Designing a minibinder against a D-Ala-D-Ala dipeptidase

The target is a D-Ala-D-Ala dipeptidase from the Patescibacteria group.

Target sequence: MSRKILSYQDLIQIEAGDNQEPLVSLNKIYPNIDCQYEKQDMKSIAGEEIYVRSSVAEKLNKVNLALKKINQDYRLKIVYGYRHPDIQKKYFDKRKKELTLQNPNLSPEQSKGLTHNFVAAPEVAGHVVGGAIDLTITSSQGDLDMGTMIGDFTDSDKIKTFAKNISQAQKENRQLLHDLMLKENFAPFYGEWWHFSYGDKEWAAFYGHQKSLYSILDFKK

Starting binder sequence: MKMKKLTKKQMEDIRELYDEMKEKGQLTENAIELFELIEEAIEEGDSFEVNFLLSVLKKMAKR

Modelled complex:
């Protein structure tokens, strides 16, 4: 059974809300969650700290506790949270340029749609509102084998949450993360096994809301 | 963790693809710009971006 990967058109129709929840530092409020950037892009904005909306942080703590009940050696590893909208736009524009060079006959609308499979435009992105996280499960033996590294877009079929071209053990590890996150009302993005969100447009579309909880933030520590 | 270095295989794959596309007359302006973006990604140590750009060029090279 395939799971729907939401398009730009699915998300742009969602009205942006703003409940004014604060961004909080996961590193500071939940030190038992493993928080470490794999990229340096946010360093000038957030230093080494990963920021998310307060409700997101609280839900992540609950997921981490549930995970430890399943296996005491397991913990969540968060590698990304809030992304400044200028960085999101830069990534979107860069990817669009690369895909347009590959596919020079696409219309602007087609190019935007293709780019969305890899990087969301800021107006529909979850990281820029503080609602999205990129994460995996880690242990004393290292990160659980998910079949790919986070952010490896070389095989776009293999990074889909329920990809068929991965081992049974890898499927089980992805399923564990997926089920624990959804139990706390995160929405998945089925195009990327590591990406989950709450309160953004992806979450609203996934759960059938007409309006998100969060809007774009211009935050700097 | 810091920058990732290119493997010998990645460097060989880049050279082989460039030579293949040159031989086939496929080094269009767009393809050349994508190879320039690979060089930029190499200088930044961004192994995942190198791999992505290689996958893009490989699809362009198929007929």
């Amino acid at each position: 059974m395939s799971r729907k990967i939401l398009s730009y058109q699915d998300l742009i129709q969602i009205e942006a809300g703003d409940n004014q929840e604060p961004l909080v530092s996961l590193n500071k409020i939940y030190p038992n969650i493993d928080c470490q950037y794999e990229k340096q892009d946010m360093k000038s904005i957030a230093g080494e700290e990963i920021y998310v909306r307060s409700s997101v942080a609280e839900k992540l703590n609950k997921v981490n506790l549930a995970l430890k009940k399943i296996n005491q050696d397991y913990r969540l590893k968060i590698v990304y949270g809030y992304r400044h909208p200028d960085i999101q736009k830069k990534y979107f524009d860069k990817r669009k340029k690369e895909l347009t060079l590959q596919n020079p006959n696409l219309s602007p609308e087609q190019s935007k749609g293709l780019t969305h499979n890899f990087v969301a435009a800021p107006e529909v992105a979850g990281h820029v509102v503080g609602g999205a996280i990129d994460l995996t499960i880690t242990s004393s033996q290292g990160d659980l084998d998910m079949g790919t590294m986070i952010g490896d877009f070389t095989d776009s079929d293999k990074i889909k949450t329920f990809a068929k071209n991965i081992s049974q053990a890898q499927k089980e590890n992805r399923q564990l993360l997926h089920d624990l996150m959804l139990k706390e009302n995160f929405a998945p993005f089925y195009g990327e096994w590591w990406h989950f969100s709450y309160g953004d447009k992806e979450w609203a579309a996934f759960y059938g809301h007409q309006k998100s909880l969060y809007s774009i933030l211009d935050f700097k520590k | 963790m810091k920058m990732k270095k290119l493997t010998k295989k990645q460097m060989e794959d880049i050279r082989e693809l460039y030579d293949e596309m040159k031989e086939k007359g496929q080094l269009t302006e767009n393809a050349i710009e994508l190879f320039e973006l690979i060089e930029e990604a190499i200088e930044e140590g961004d192994s995942f971006e190198v791999n992505f750009l290689l996958s893009v060029l490989k699809k362009m090279a198929k007929r």

All structures and binding effects described here are computed, and none is measured.

Each step modifies the template, meaning the best design so far, which is initially the starting binder. The first replacement is M60I, in the binder's third helix, where the methionine rests against the target's Q102. If M60I is applied, binding is predicted to go down. The model no longer places the binder with confidence, so no new contacts can be described. Isoleucine is shorter and branches near the backbone, and it may lack the reach of methionine. M60 stays.

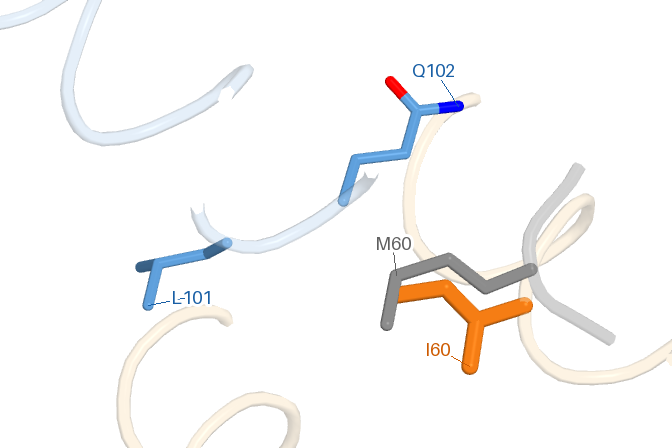
M60I beside the target's L101 and Q102, with the old side chain in gray, the new one in orange and target residues in blue. Only one of the repeated predictions is pictured each time, with dashes for its possible hydrogen bonds; the text goes by what most predictions agree on, which may be fewer bonds.

L53F changes a leucine of the same helix that lies against the target's E98. Introducing it is expected to lower binding sharply. No reliable bound arrangement emerges. A plausible reading is that the space beside E98 accommodates leucine but not a larger, rigid ring, and the template keeps L53.

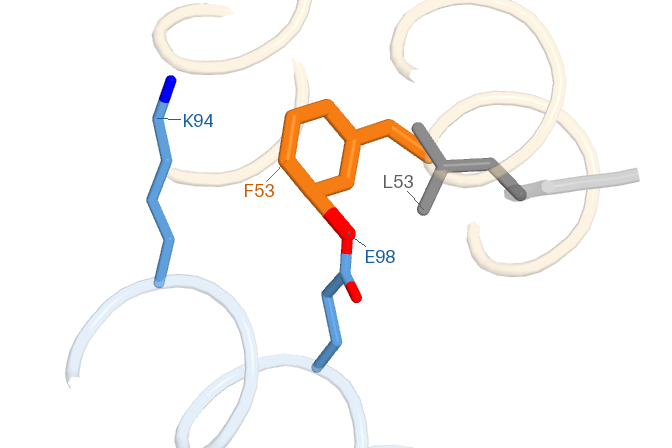
L53F with the target's K94 and E98.

K4G removes a side chain from the loop at the binder's N-terminus, where the lysine makes no lasting contact with the target. It leaves the binder's predicted hold about as it is in the template. Glycine makes no steady contact either, which suggests that this position matters little to the interface. The replacement is not adopted.

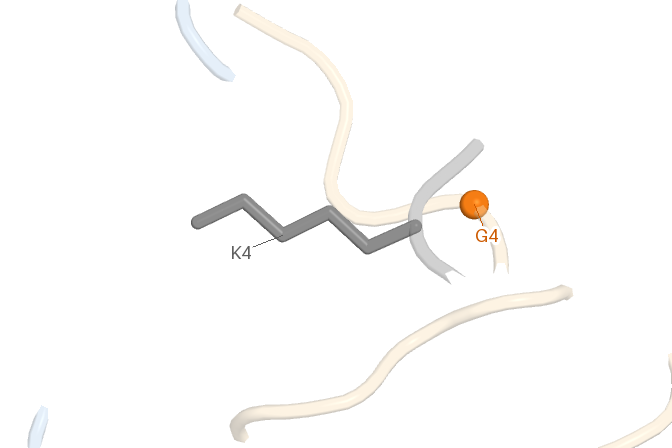
K4G, with the old binder superimposed on the new pose and no target residue near enough to draw.

K4G+N51K pairs that loop replacement with one in the third helix, where N51 touches the target's T154. If both were made, modelled binding would be compromised. The binder's position becomes uncertain. Since K4G alone has little effect, N51K is the likely cause, perhaps because a long, charged side chain fits poorly against T154. Neither is kept.

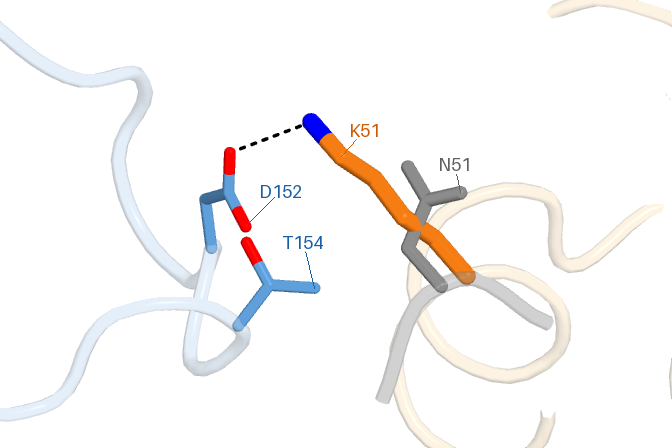
N51K near the target's D152 and T154.

E16D+F48L changes a glutamate in the first helix, which has no steady target contact, and a phenylalanine in the third, which lies on the target's M149 and D152. If this pair is applied, computed binding goes up, and the variant becomes the template. L48 settles against the target's G151 and D152, the binder's S55 now touches the target's T154, and D16 stays out of the interface. The smaller leucine may let the helix sit more snugly on this loop, although neither replacement is tested alone.

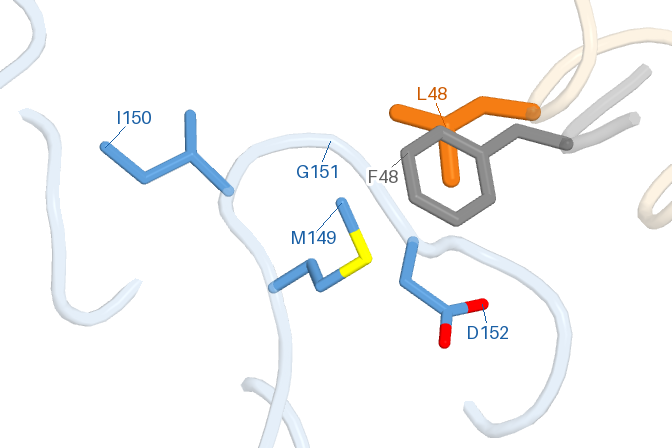
F48L against the target loop of M149, I150, G151 and D152.

E49D shortens an acidic side chain in the third helix that forms a salt bridge with the target's R95 and sits near the like charge of its E98. Introducing it is predicted to lower binding. D49 pairs with both K94 and R95 and remains close to E98, while the binder's F52 gains contact with E98. These contacts do not explain the loss, and they show that an added salt bridge need not improve a design. The template retains E49.

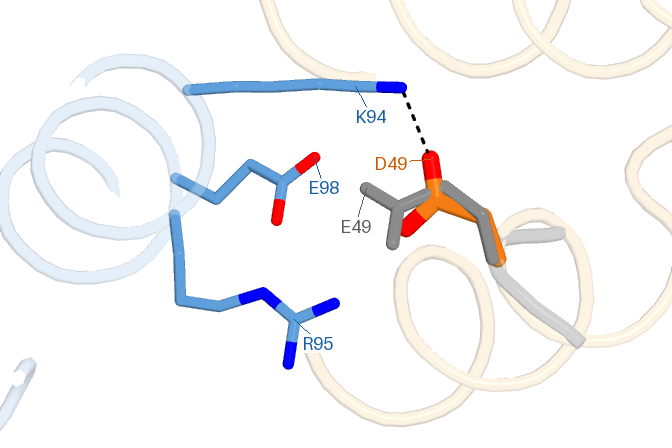
E49D among the target's K94, R95 and E98.

K2R+F52E alters a loop lysine that only grazes the target's E38 and a third-helix phenylalanine that nestles against the target's R95, F118 and F153. The pair leaves the predicted hold far looser than the template's, and it is dropped. The model cannot settle on a placement. The likelier culprit is F52E, which puts a charge where a ring meets aromatic neighbours, but K2R is not separately ruled out.

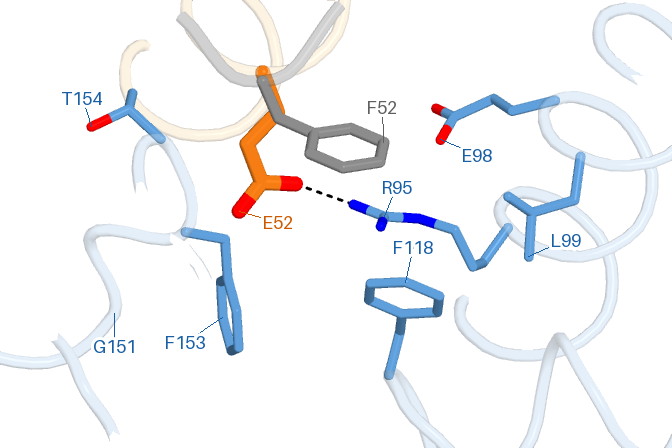
F52E with surrounding target residues, including R95, F118 and F153.

V56L lengthens a third-helix side chain that touches the target's Q102. If it were made, modelled binding would be improved, so L56 enters the template. Leucine keeps the Q102 contact and extends to E98. Both target residues are polar at their tips but have hydrocarbon stems, which a longer nonpolar side chain can probably cover better. Leucine also tends to suit a helix better than valine does.

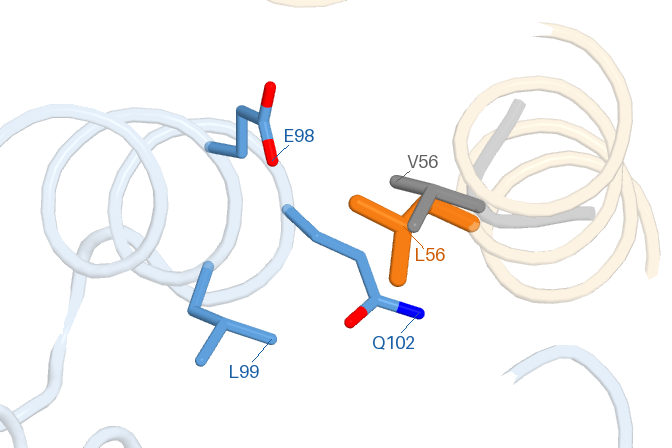
V56L facing the target's E98, L99 and Q102.

F52D+L56T makes two of the binder's nonpolar residues polar: F52, on the target's R95, F118 and F153, and L56, on its E98 and Q102. If the pair is applied, binding is expected to go down steeply. No dependable complex is predicted, and the template stands. Both replacements give up nonpolar surface, so the blame cannot be divided, though the result echoes the earlier variant with an acid at position 52.

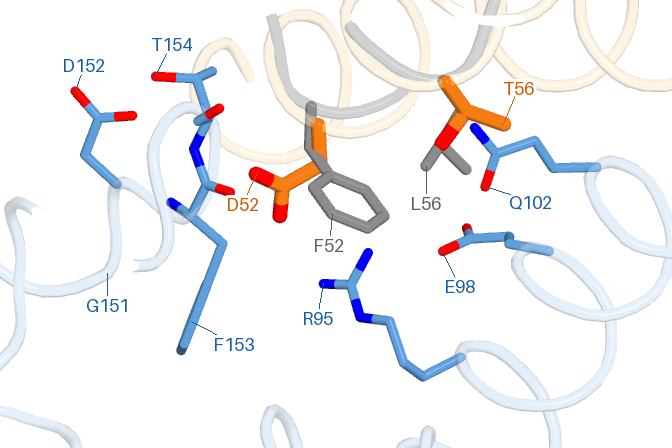
F52D+L56T, superimposed on the earlier design's pose, near target residues including R95, E98, Q102 and F153.

E49H+L56R replaces the binder glutamate that now bridges to the target's K94 and R95, close to E98, and the leucine that covers the target's E98 and Q102. Introducing both lowers computed binding. H49 touches K94 and E98 and forms a hydrogen bond with E98, and the binder's F52 also reaches E98. R56 keeps only the Q102 contact and makes no salt bridge with the nearby glutamate. Either the lost leucine packing or the lost bridges at position 49 could be responsible. The pair is set aside.

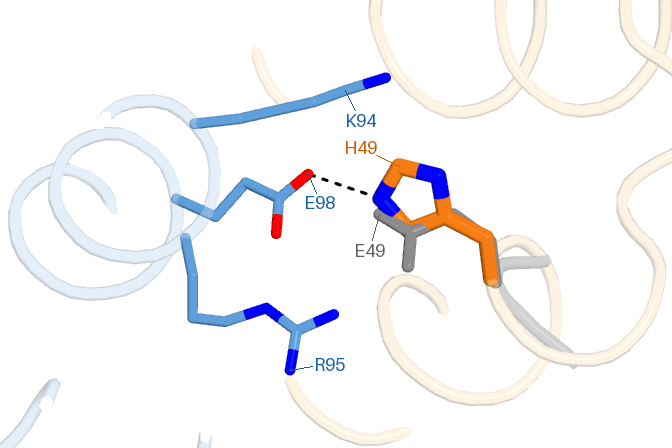
E49H beside the target's K94, R95 and E98.

L37F+E49H combines the same replacement of the bridging glutamate with one in the binder's second helix, where L37 just brushes the target's E98 and L101. The pair leaves the predicted hold tighter, and both replacements join the template. F37 spreads across the target's K94, K97, E98 and L101. H49 hydrogen-bonds to E98 where the glutamate presented a like charge, and the binder's E40 takes up a salt bridge with K94. The ring probably fills underused space, but its share cannot be separated from the histidine's. E49H is evidently compatible with a gain, which shifts suspicion for the previous step toward L56R.

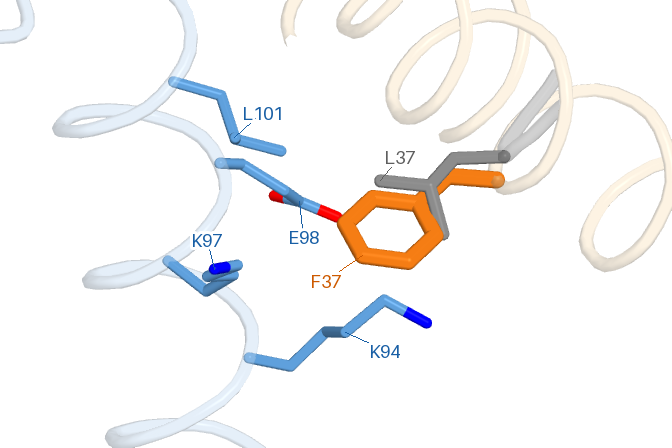
L37F along the target's K94, K97, E98 and L101.

L34W+L48R changes two binder leucines, one in the second helix against the target's E98, L101 and Q102, the other in the third, now against its M149 and D152. If these replacements were made, predicted binding would be severely compromised. The model offers no trustworthy placement. Tryptophan may crowd a well-filled site, and arginine may suit the methionine surface poorly despite the neighbouring aspartate; either could be enough. Both leucines stay.

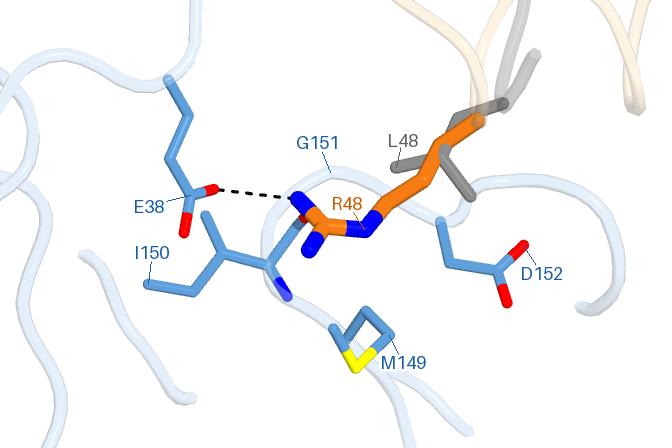
L48R near the target's E38 and the loop from M149 to D152.

H49F+L56M replaces the binder histidine that hydrogen-bonds to the target's E98 and the leucine lying on E98 and Q102. If the pair is applied, modelled binding goes down by a wide margin, and the template is unchanged. How the variant would sit is unclear. Phenylalanine cannot supply the hydrogen bond, and flexible methionine may pack less firmly than leucine, but the step does not distinguish these explanations.

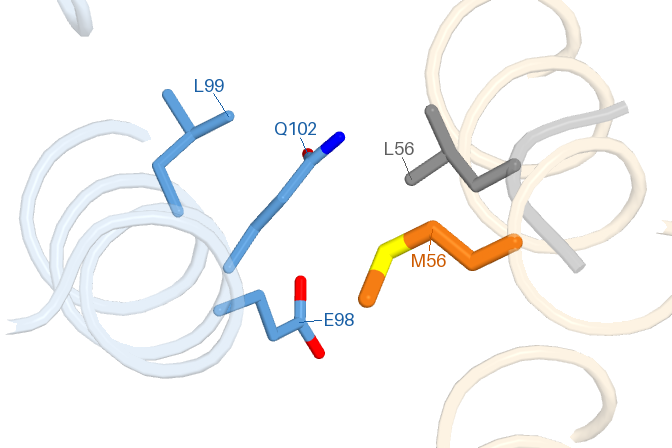
L56M with the target's E98, L99 and Q102.

L48H puts a polar ring in place of the binder leucine on the target's M149 and D152. Introducing it is expected to lower binding. Histidine holds on to M149 but loses D152. Taken with the phenylalanine and arginine variants, this suggests that the loop prefers a moderately sized aliphatic side chain, and L48 remains.

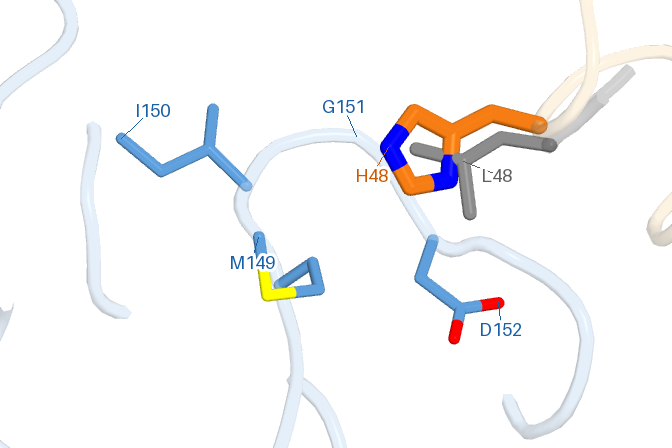
L48H next to the target's M149, I150, G151 and D152.

F52L keeps binder position 52 nonpolar but removes the ring that meets the target's R95, F118 and F153. It leaves the computed hold looser than the template's. Leucine touches the same residues, and the binder's N51 and L56 even pick up contacts with the target's T154 and L99, respectively. The list of partners therefore does not account for the loss. A broad aromatic face probably fits the arginine and phenylalanines more closely, so F52 is retained.

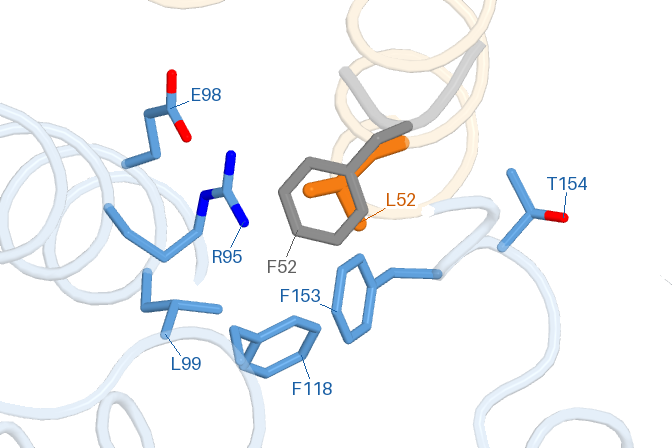
F52L among target residues including R95, F118 and F153.

F37Y+L56F adds a hydroxyl to the binder ring lying across the target's K94, K97, E98 and L101, and enlarges the leucine on its E98 and Q102. If both were made, predicted binding would be badly compromised. The binder's Y37 loses the K94 contact, while F56 keeps the leucine's partners and adds L99. Extra bulk at either position may disturb the fit against the target's helix, though the contacts alone say little about why the loss is so large. Neither replacement goes forward.

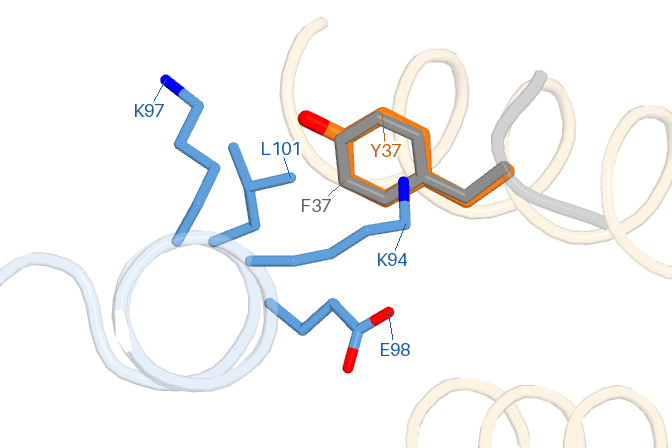
F37Y beside the target's K94, K97, E98 and L101.

N30E+E33D changes two second-helix residues that touch the target's L101, with N30 also hydrogen-bonding to its backbone. If the pair is applied, binding is predicted to go down. Both new side chains still touch L101, but the hydrogen bond disappears. A glutamate cannot donate such a bond as asparagine can, which is a plausible cause, although shortening E33 may contribute. The template keeps N30 and E33.

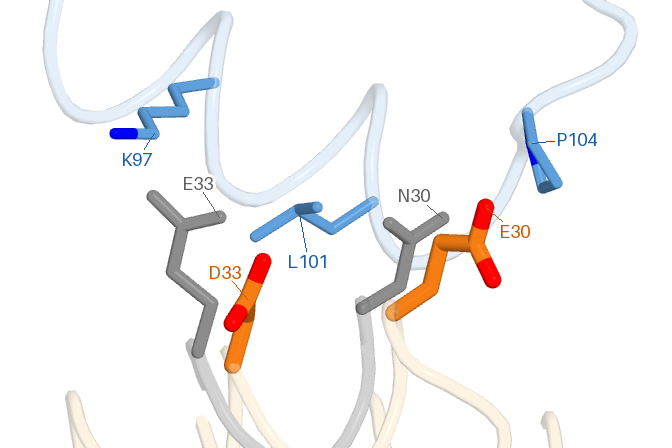
N30E+E33D near the target's K97, L101 and P104.

The best design overall carries E16D+L37F+F48L+E49H+V56L. It is predicted to bind far better than the starting binder, and its interface is modelled with confidence.

Final binder sequence: MKMKKLTKKQMEDIRDLYDEMKEKGQLTENAIELFEFIEEAIEEGDSLHVNFLLSLLKKMAKR

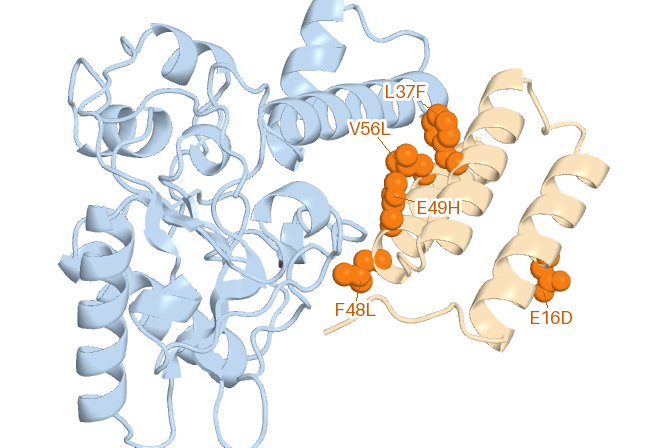
The final complex, with the target in pale blue, the binder in pale orange and side chains that differ from the start as orange spheres.

The predictions favor a binder whose second and third helices cover the target's helical stretch from K94 to Q102, largely with nonpolar side chains despite its many charges. They favor phenylalanine at binder position 52, against the target's R95, F118 and F153, and leucine at 56, against its E98 and Q102, each supported by a single replacement. The binder's L53 and M60 are also preferred to the alternatives tried, as is leucine at 48, on the target's M149 and D152. F37 and L34 extend the nonpolar cover along the target's helix, though their evidence comes from paired replacements.

The favored polar contacts run from the binder's H49 to the target's E98, from E40 to K94, and from N30 to the backbone of L101, although none is tested in isolation in the best design. The predictions argue against a smaller or acidic residue at binder position 52, a ring at 53, isoleucine at 60, histidine at 48, aspartate at 49 and probably lysine at 51. More tentatively, they discourage arginine at 48 or 56 and added bulk at 34, 37 or 56. Throughout, a suitable shape appears to matter more than an extra contact or salt bridge.